Shaping a minibinder for an archaeal isopentenyl-diphosphate Delta-isomerase

The starting design is a helical minibinder of 91 residues that rests its second helix, fourth helix and tail against an archaeal isopentenyl-diphosphate Delta-isomerase. Every structure and binding outcome here is computed, and none is measured.

Target: MRCSLIIPVADGGKFLFSRRAKDKLPFPGTWVCAVGGKVEEGESFEDAARREMREEVGIEMPLRKVCSFEYNVEFNAVFTIFTTDAPLPNELKLDPSEVQYVKAFSLAEMKEMIKESPDDFAPTFRVALKEFEKNL

Starting binder: MSERARRAGEKLVEIFRRESEKDHDYAMRLWRWLDAFGRLMRQGRLVTPEQFREFLREMGVEPSDYELSLLEVAQVVRYLKQWFVEYYWKR

Structure prediction before any mutation:
């Protein structure tokens, strides 16, 4: 399984994250990258990242690859993380069946939140955040 | 992966896919079990045959049809988890 993840920049040195809908499988109700999804057959990681930006938040803008990593614990996947060079527009088109809301945090704030409430975060997101910070 | 574990995994995926497509609450219950098993695996712990039988019973599957060793249970649980995340992870 291959997935593209997007962690957009936000104002004040922060980054944008989303809370998954309470019944959206897998990892319902957890914090994740603001945008992301499975890379489809015939698609590159970059093509999937652009598609997911359109589908989940209604936005087309340049994306910059930060890193890739493998997750090989209770399941196997390859993730590629992208970011933006500018904040997203203030008004986002969100699908409430998929996302509860988006919010901006610094990486330090997010690490503290993970420390306090690890079960609010997908295990793949916890690895992704570490890889993102390391390669940013 | 052993032949017994592969066969069991394939049969269980067929059942779980069918039931989950008919009933999202079934899919959510299946997720809660697989997520709990995932936590054990991330801690370096194995799902026991007793835990696996309880899981099957709770999901409406006859446990006596799946008499598996400790290591075969680990293979099946990983197989089911892989299927579940690939099937549902569309976004």
């Amino acid at each position: 399984m291959r997935c593209s993840l997007i962690i957009p920049v936000a104002d004040g040195g922060k980054f944008l994250f989303s809370r998954r809908a309470k019944d959206k499988l897998p990892f319902p109700g957890t914090w994740v990258c603001a945008v992301g999804g499975k890379v489809e057959e015939g698609e590159s990681f970059e093509d999937a990242a652009r598609r997911e930006m359109r589908e989940e938040v209604g936005i087309e803008m340049p994306l910059r690859k930060v890193c890739s990593f493998e997750y090989n614990v209770e399941f196997n996947a390859v993730f590629t993380i992208f970011t933006t060079d500018a904040p997203l527009p203030n008004e986002l088109k969100l699908d409430p069946s998929e996302v509860q809301y988006v919010k901006a945090f610094s990486l330090a704030e997010m690490k503290e939140m993970i420390k306090e409430s690890p079960d609010d975060f997908a295990p793949t997101f916890r690895v992704a955040l570490k890889e993102f910070e390391k390669n940013l | 992966m052993s032949e017994r574990a592969r066969r069991a995994g394939e049969k269980l995926v067929e059942i779980f896919r069918r039931e989950s497509e008919k009933d999202h609450d079934y899919a959510m219950r299946l997720w809660r079990w697989l997520d709990a098993f995932g936590r054990l695996m991330r801690q370096g712990r194995l799902v026991t045959p007793e835990q696996f039988r309880e899981f099957l019973r709770e999901m409406g599957v006859e446990p006596s049809d799946y008499e598996l060793s400790l290591l075969e249970v680990a293979q099946v649980v990983r197989y089911l988890k892989q299927w579940f995340v690939e099937y549902y992870w569309k976004r």

The binder's second helix meets the target loop from D23 to P28 and also reaches target V73, E74 and P123. Its fourth helix lies along target V73 to N76, and its tail ends among acidic target side chains. Each round mutates the binder and compares it with the best design so far, the parent sequence.

Round 1. M41, in the second helix, rests against target E74, while L71, in the fourth, has no lasting contact. Is M41→F with L71→E an improvement on the parent sequence?

Prediction: Yes, an improvement, and both mutations are carried forward. F41 covers target V73 as well as E74, while E71 stays off the interface. The broader ring may help, but the two effects cannot be separated.

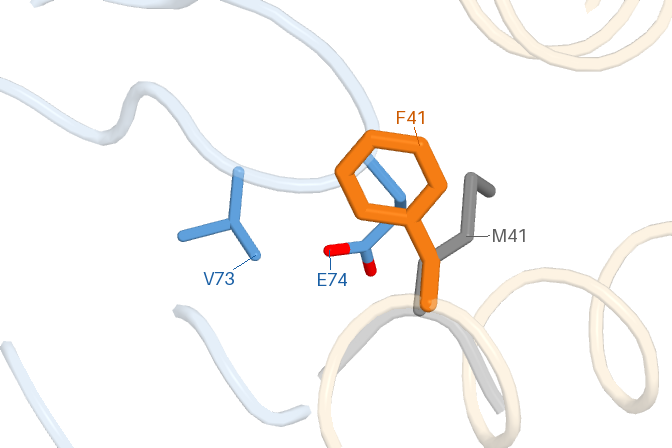
M41→F beside target V73 and E74, with the old side chain gray, the new one orange and target residues blue. In every panel, a dashed line is a polar contact in that particular model; only those that persist from model to model count as bonds in the text.

Round 2. In the fourth helix, R78 hydrogen-bonds to target N76 and the V73 backbone. Q82 lies against target F75 and N76, bonding to the latter's backbone. What do R78→Y and Q82→Y do to the strength of the complex?

Prediction: They weaken it. Both tyrosines pack against the target and Y78 still bonds to N76, but the two backbone hydrogen bonds disappear. Ring packing seems a poor substitute.

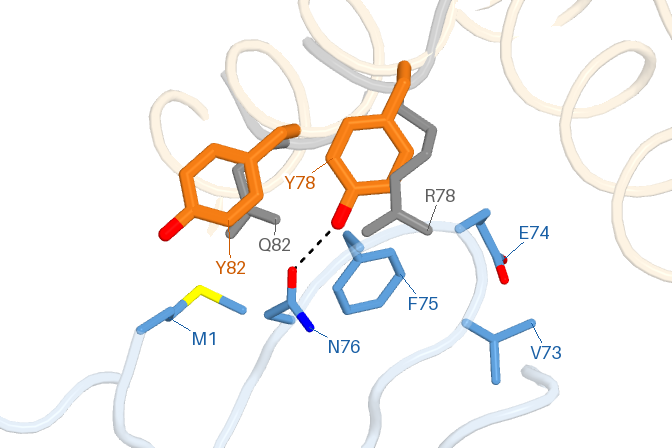
R78→Y and Q82→Y with target V73 to N76.

Round 3. Further along that helix, K81 leans on target E74 and F75, while E86 touches target M1 and makes a backbone hydrogen bond with K38. Do K81→A and E86→K damage the interface?

Prediction: No, binding likely holds, and the parent sequence stays. The contacts with target F75 and M1 go, but the backbone bond survives, which may explain the tolerance.

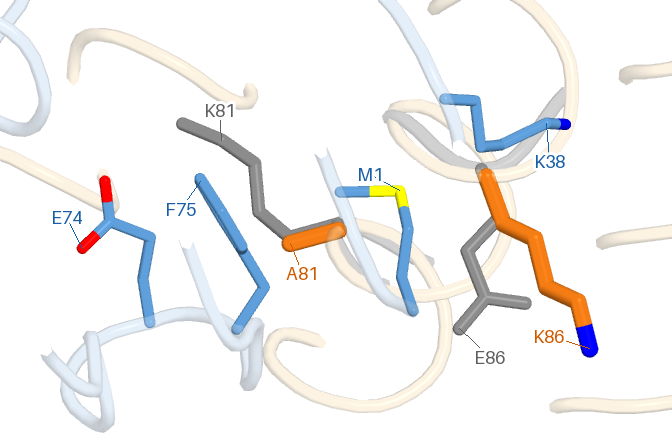
K81→A and E86→K with target M1, K38, E74 and F75.

Round 4. W31, in the second helix, spans target L25, P26, F27 and P28, and E86 sits by target M1 and K38. Does the variant with W31→M and E86→Q bind more strongly?

Prediction: No, it appears to bind far more weakly. Q86 keeps the glutamate's contacts, but M31 reaches only target L25 and P28. A thin side chain probably cannot cover this hydrophobic loop as a broad ring does.

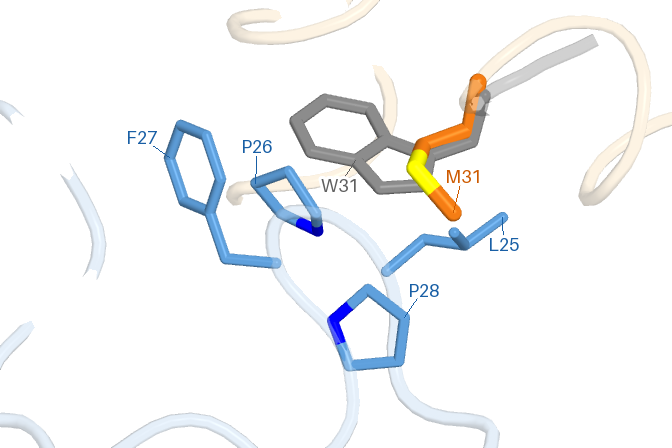
W31→M with target L25 to P28.

Round 5. K81 still lies on target E74 and F75, and E86 by target M1 and K38. How do K81→A and E86→D affect the favourability of binding?

Prediction: It goes up, and both mutations join the parent sequence. A81 touches target E74, and D86 keeps only the backbone bond. Round 3 differs solely at position 86, so aspartate is favored over lysine there. An acid may suit neighboring target K38, though the contacts do not explain the gain.

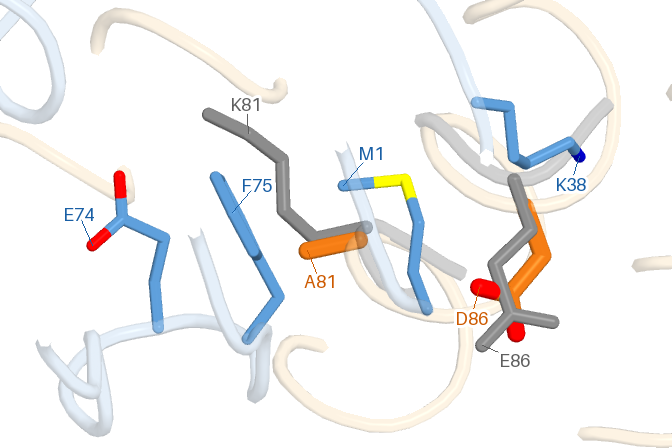
K81→A and E86→D with target M1, K38, E74 and F75.

Round 6. Q82 bonds to the target N76 backbone. R91, at the tail's tip, forms salt bridges with target E56 and E98 and a backbone hydrogen bond with R20. How do Q82→W and R91→T change binding?

Prediction: They erode it severely. W82 only grazes target F75 and N76, and T91 merely brushes K24. Two polar anchors vanish together, and either loss could be responsible.

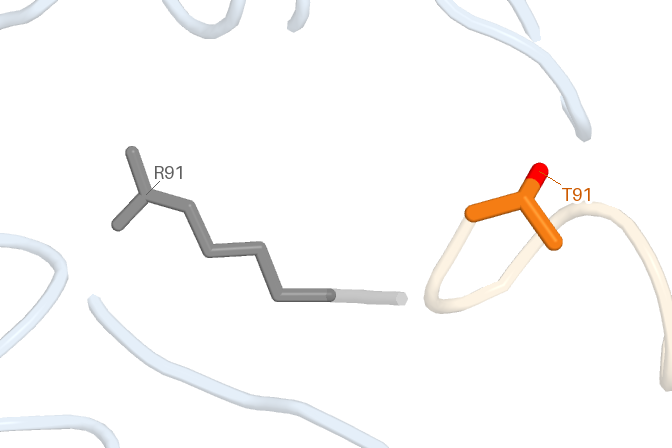
R91→T, with the old binder laid onto the new pose and no target residue near enough to draw.

Round 7. R42, in the second helix, forms a salt bridge with target E74 and touches P123, close to the like-charged R126. D86 has its backbone bond with target K38. Is R42→L with D86→Y an improvement?

Prediction: No, a large step backward. L42 sits against target V73 and P123, and Y86 adds contact with M1. The extra packing apparently cannot replace the salt bridge, though losing the aspartate may also cost.

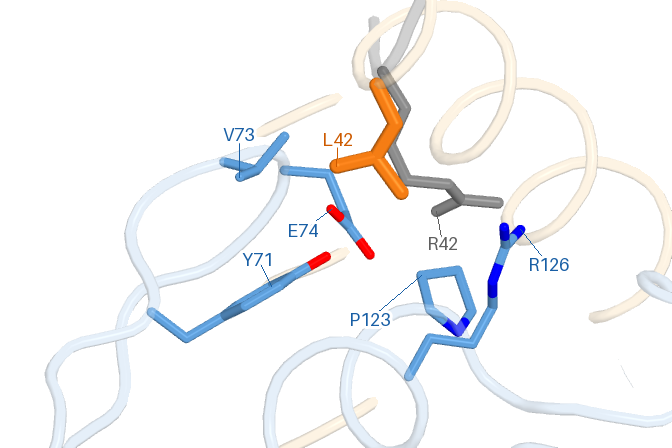
R42→L with target V73, E74, P123 and R126.

Round 8. R42 pairs with target E74, and K90, in the tail, bonds backbone to backbone with target K38. What do R42→K and K90→A do to the strength of the complex?

Prediction: They weaken it greatly. K42 loses the salt bridge yet stays near target R126, and A90 hardly reaches K38. Positive charge alone seems insufficient at position 42, although the tail's lost bond may share the blame.

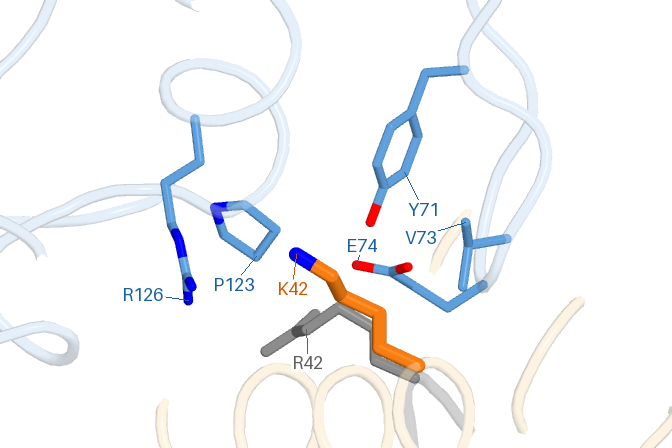
R42→K with target V73, E74, P123 and R126.

Round 9. V85, in the fourth helix, nestles against target M1 and F75, while R91 pairs with target E56 and E98. Do V85→T and R91→E damage the interface?

Prediction: Yes, binding likely suffers. The more polar T85 loses target M1, and E91 puts a negative charge beside two glutamates, presumably turning attraction into repulsion.

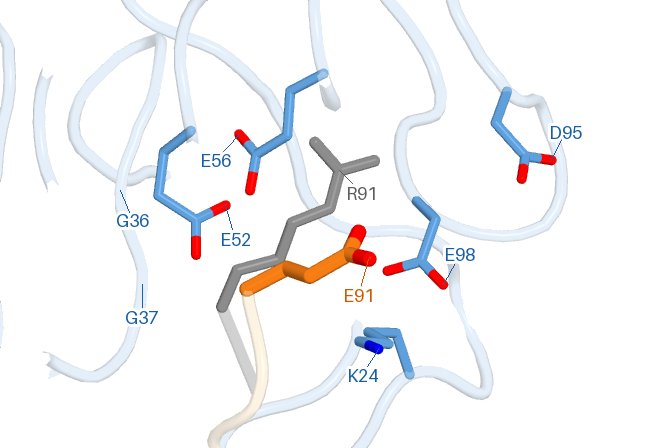
R91→E with target residues including E52, E56 and E98.

Round 10. H24, in the second helix, bonds to the target D23 backbone. Both it and Y88, in the fourth, touch target L25. Does the variant with H24→F and Y88→F bind more strongly?

Prediction: No, it appears comparable and is not kept. Both rings contact target L25, and F24 lies against D23 without the hydrogen bond. Covering the leucine seems to matter more than these polar groups.

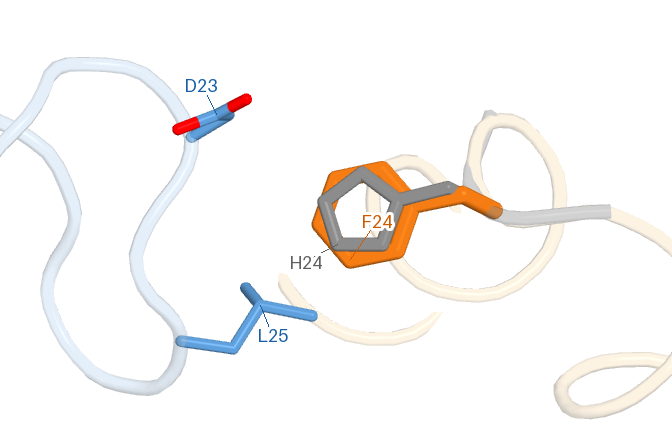
H24→F with target D23 and L25.

Round 11. F41 now touches only target E74, and K90 bonds to target K38. How do F41→E and K90→T affect the favourability of binding?

Prediction: It is essentially unaffected, so the parent sequence stays. Both replacements keep those contacts. The tail's bond runs through the backbone, so it need not depend on lysine, and the ring at position 41 looks dispensable.

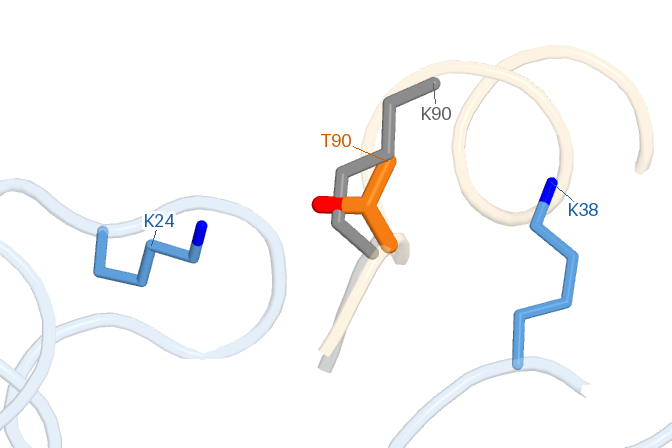
K90→T with target K24 and K38.

Round 12. R78 bonds to the target V73 backbone and rests on E74, while R91 pairs with target E56 and E98. How do R78→E and R91→A change binding?

Prediction: They erode it. Both new residues only skim the target. Glutamate cannot donate the arginine's hydrogen bond and alanine cannot form salt bridges, so both may contribute.

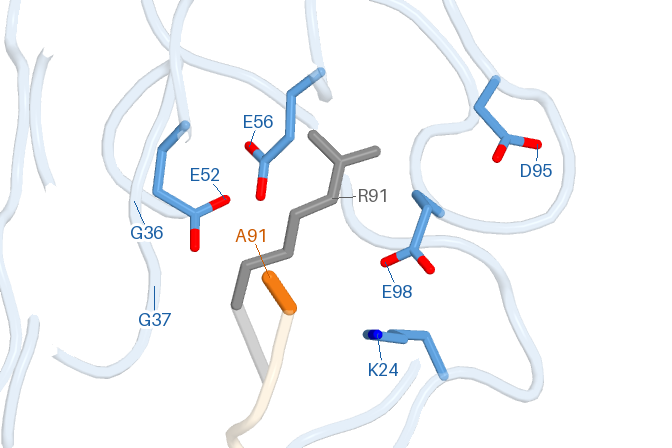
R91→A with target residues including E52, E56 and E98.

Round 13. A81 touches target E74, and K90 bonds to target K38. Is A81→I with K90→R an improvement?

Prediction: No, roughly equal, and neither is kept. I81 also reaches target F75, and R90 preserves the backbone bond. Extra bulk at these positions seems to add little.

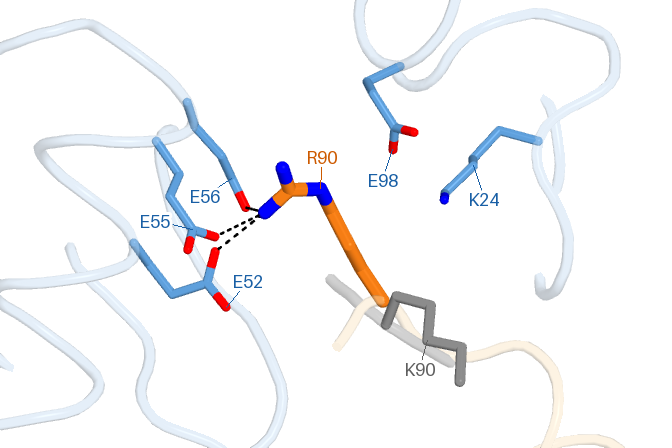
K90→R with target K24, E52, E55, E56 and E98.

Round 14. R78 and Q82 bond to the backbone of target V73 and N76, respectively. What do R78→L and Q82→D do to the strength of the complex?

Prediction: They weaken it. L78 rests on target E74 without the hydrogen bond, while D82 keeps its bond but loses the packing against F75 and N76. This stretch appears to reward both kinds of contact together.

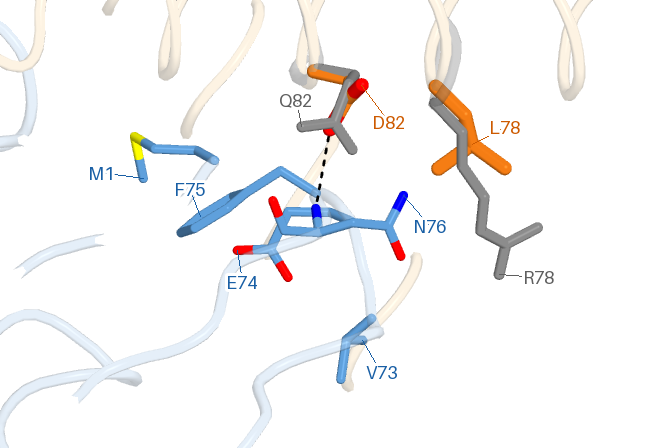
R78→L and Q82→D with target V73 to N76.

Round 15. D35, within the second helix, just brushes target F27, and D86 bonds to target K38. Do D35→P and D86→L damage the interface?

Prediction: Yes, binding likely suffers badly. No reliable pose emerges, so contacts cannot explain the result. Proline may disrupt the helix carrying W31 and R42, but the leucine cannot be ruled out.

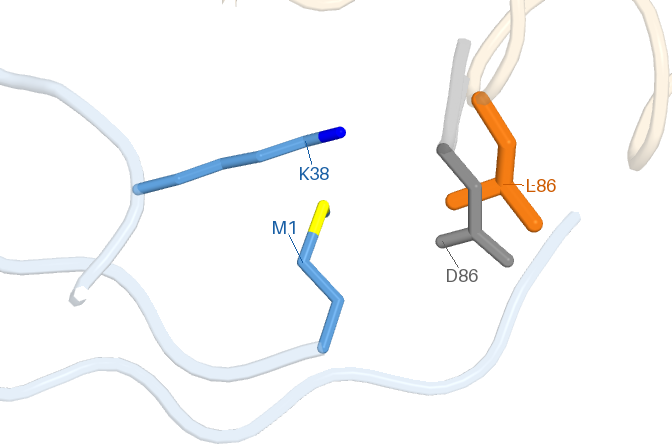
D86→L with target M1 and K38.

Round 16. W31 covers target L25 to P28, and Q82 engages target F75 and N76. Does the variant with W31→M and Q82→V bind more strongly?

Prediction: No, it appears to bind far more weakly. M31 misses target P28, and V82 loses N76. Both variants with methionine here fare poorly, which points to the tryptophan without isolating it.

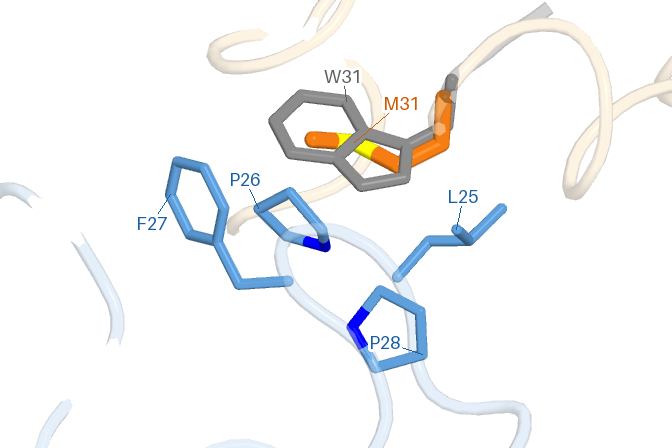
W31→M with target L25 to P28.

Round 17. Q82 engages target F75 and N76, while nearby F84 lies on target L25 and P26. How do Q82→K and F84→M affect the favourability of binding?

Prediction: It goes down. K82 scarcely meets target F75, and M84 only grazes L25. The lost hydrogen bond and ring packing probably outweigh new contacts from binder R42 to target Y71 and V73.

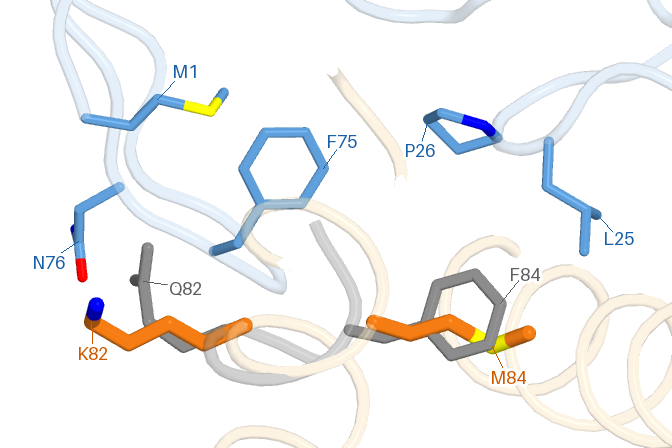
Q82→K and F84→M with target L25, P26, F75 and N76.

The best design comes from round 5 and carries M41→F, L71→E, K81→A and E86→D. It is predicted to bind far better than the start, with a confidently modelled interface.

Final binder: MSERARRAGEKLVEIFRRESEKDHDYAMRLWRWLDAFGRLFRQGRLVTPEQFREFLREMGVEPSDYELSLEEVAQVVRYLAQWFVDYYWKR

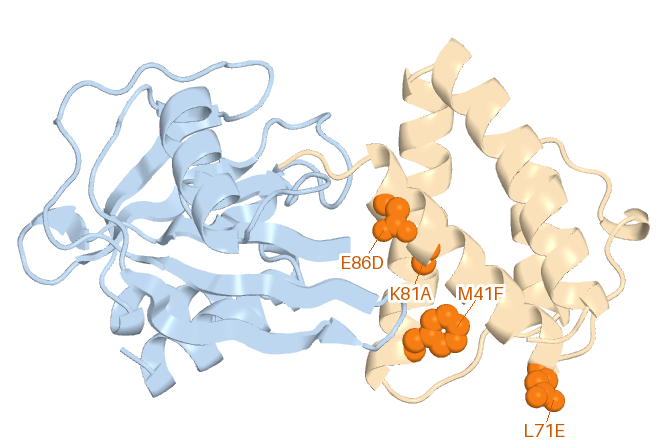
The final complex, with the target pale blue, the binder pale orange and side chains that differ from the start as orange spheres.

Because the mutations come in pairs, most lessons about single positions are inferences. The predictions favor broad rings at binder W31 and F84 over the target's L25 to P28 loop, and a nonpolar V85 against target M1 and F75. Binder W89 also packs widely there, though it is never varied. They favor arginine at binder positions 42 and 91, facing target E74 and the E56/E98 pair, and R78 and Q82 for bonding to the target backbone at V73 and N76.

Aspartate is the preferred residue tried at binder position 86. Positions 24, 41, 81 and 88 tolerate the changes tried, as does 90 when its backbone bond survives. The predictions disfavor thinning the rings, trading polar anchors for bulk, placing an acid at the tail's tip and, less certainly, putting proline in the second helix.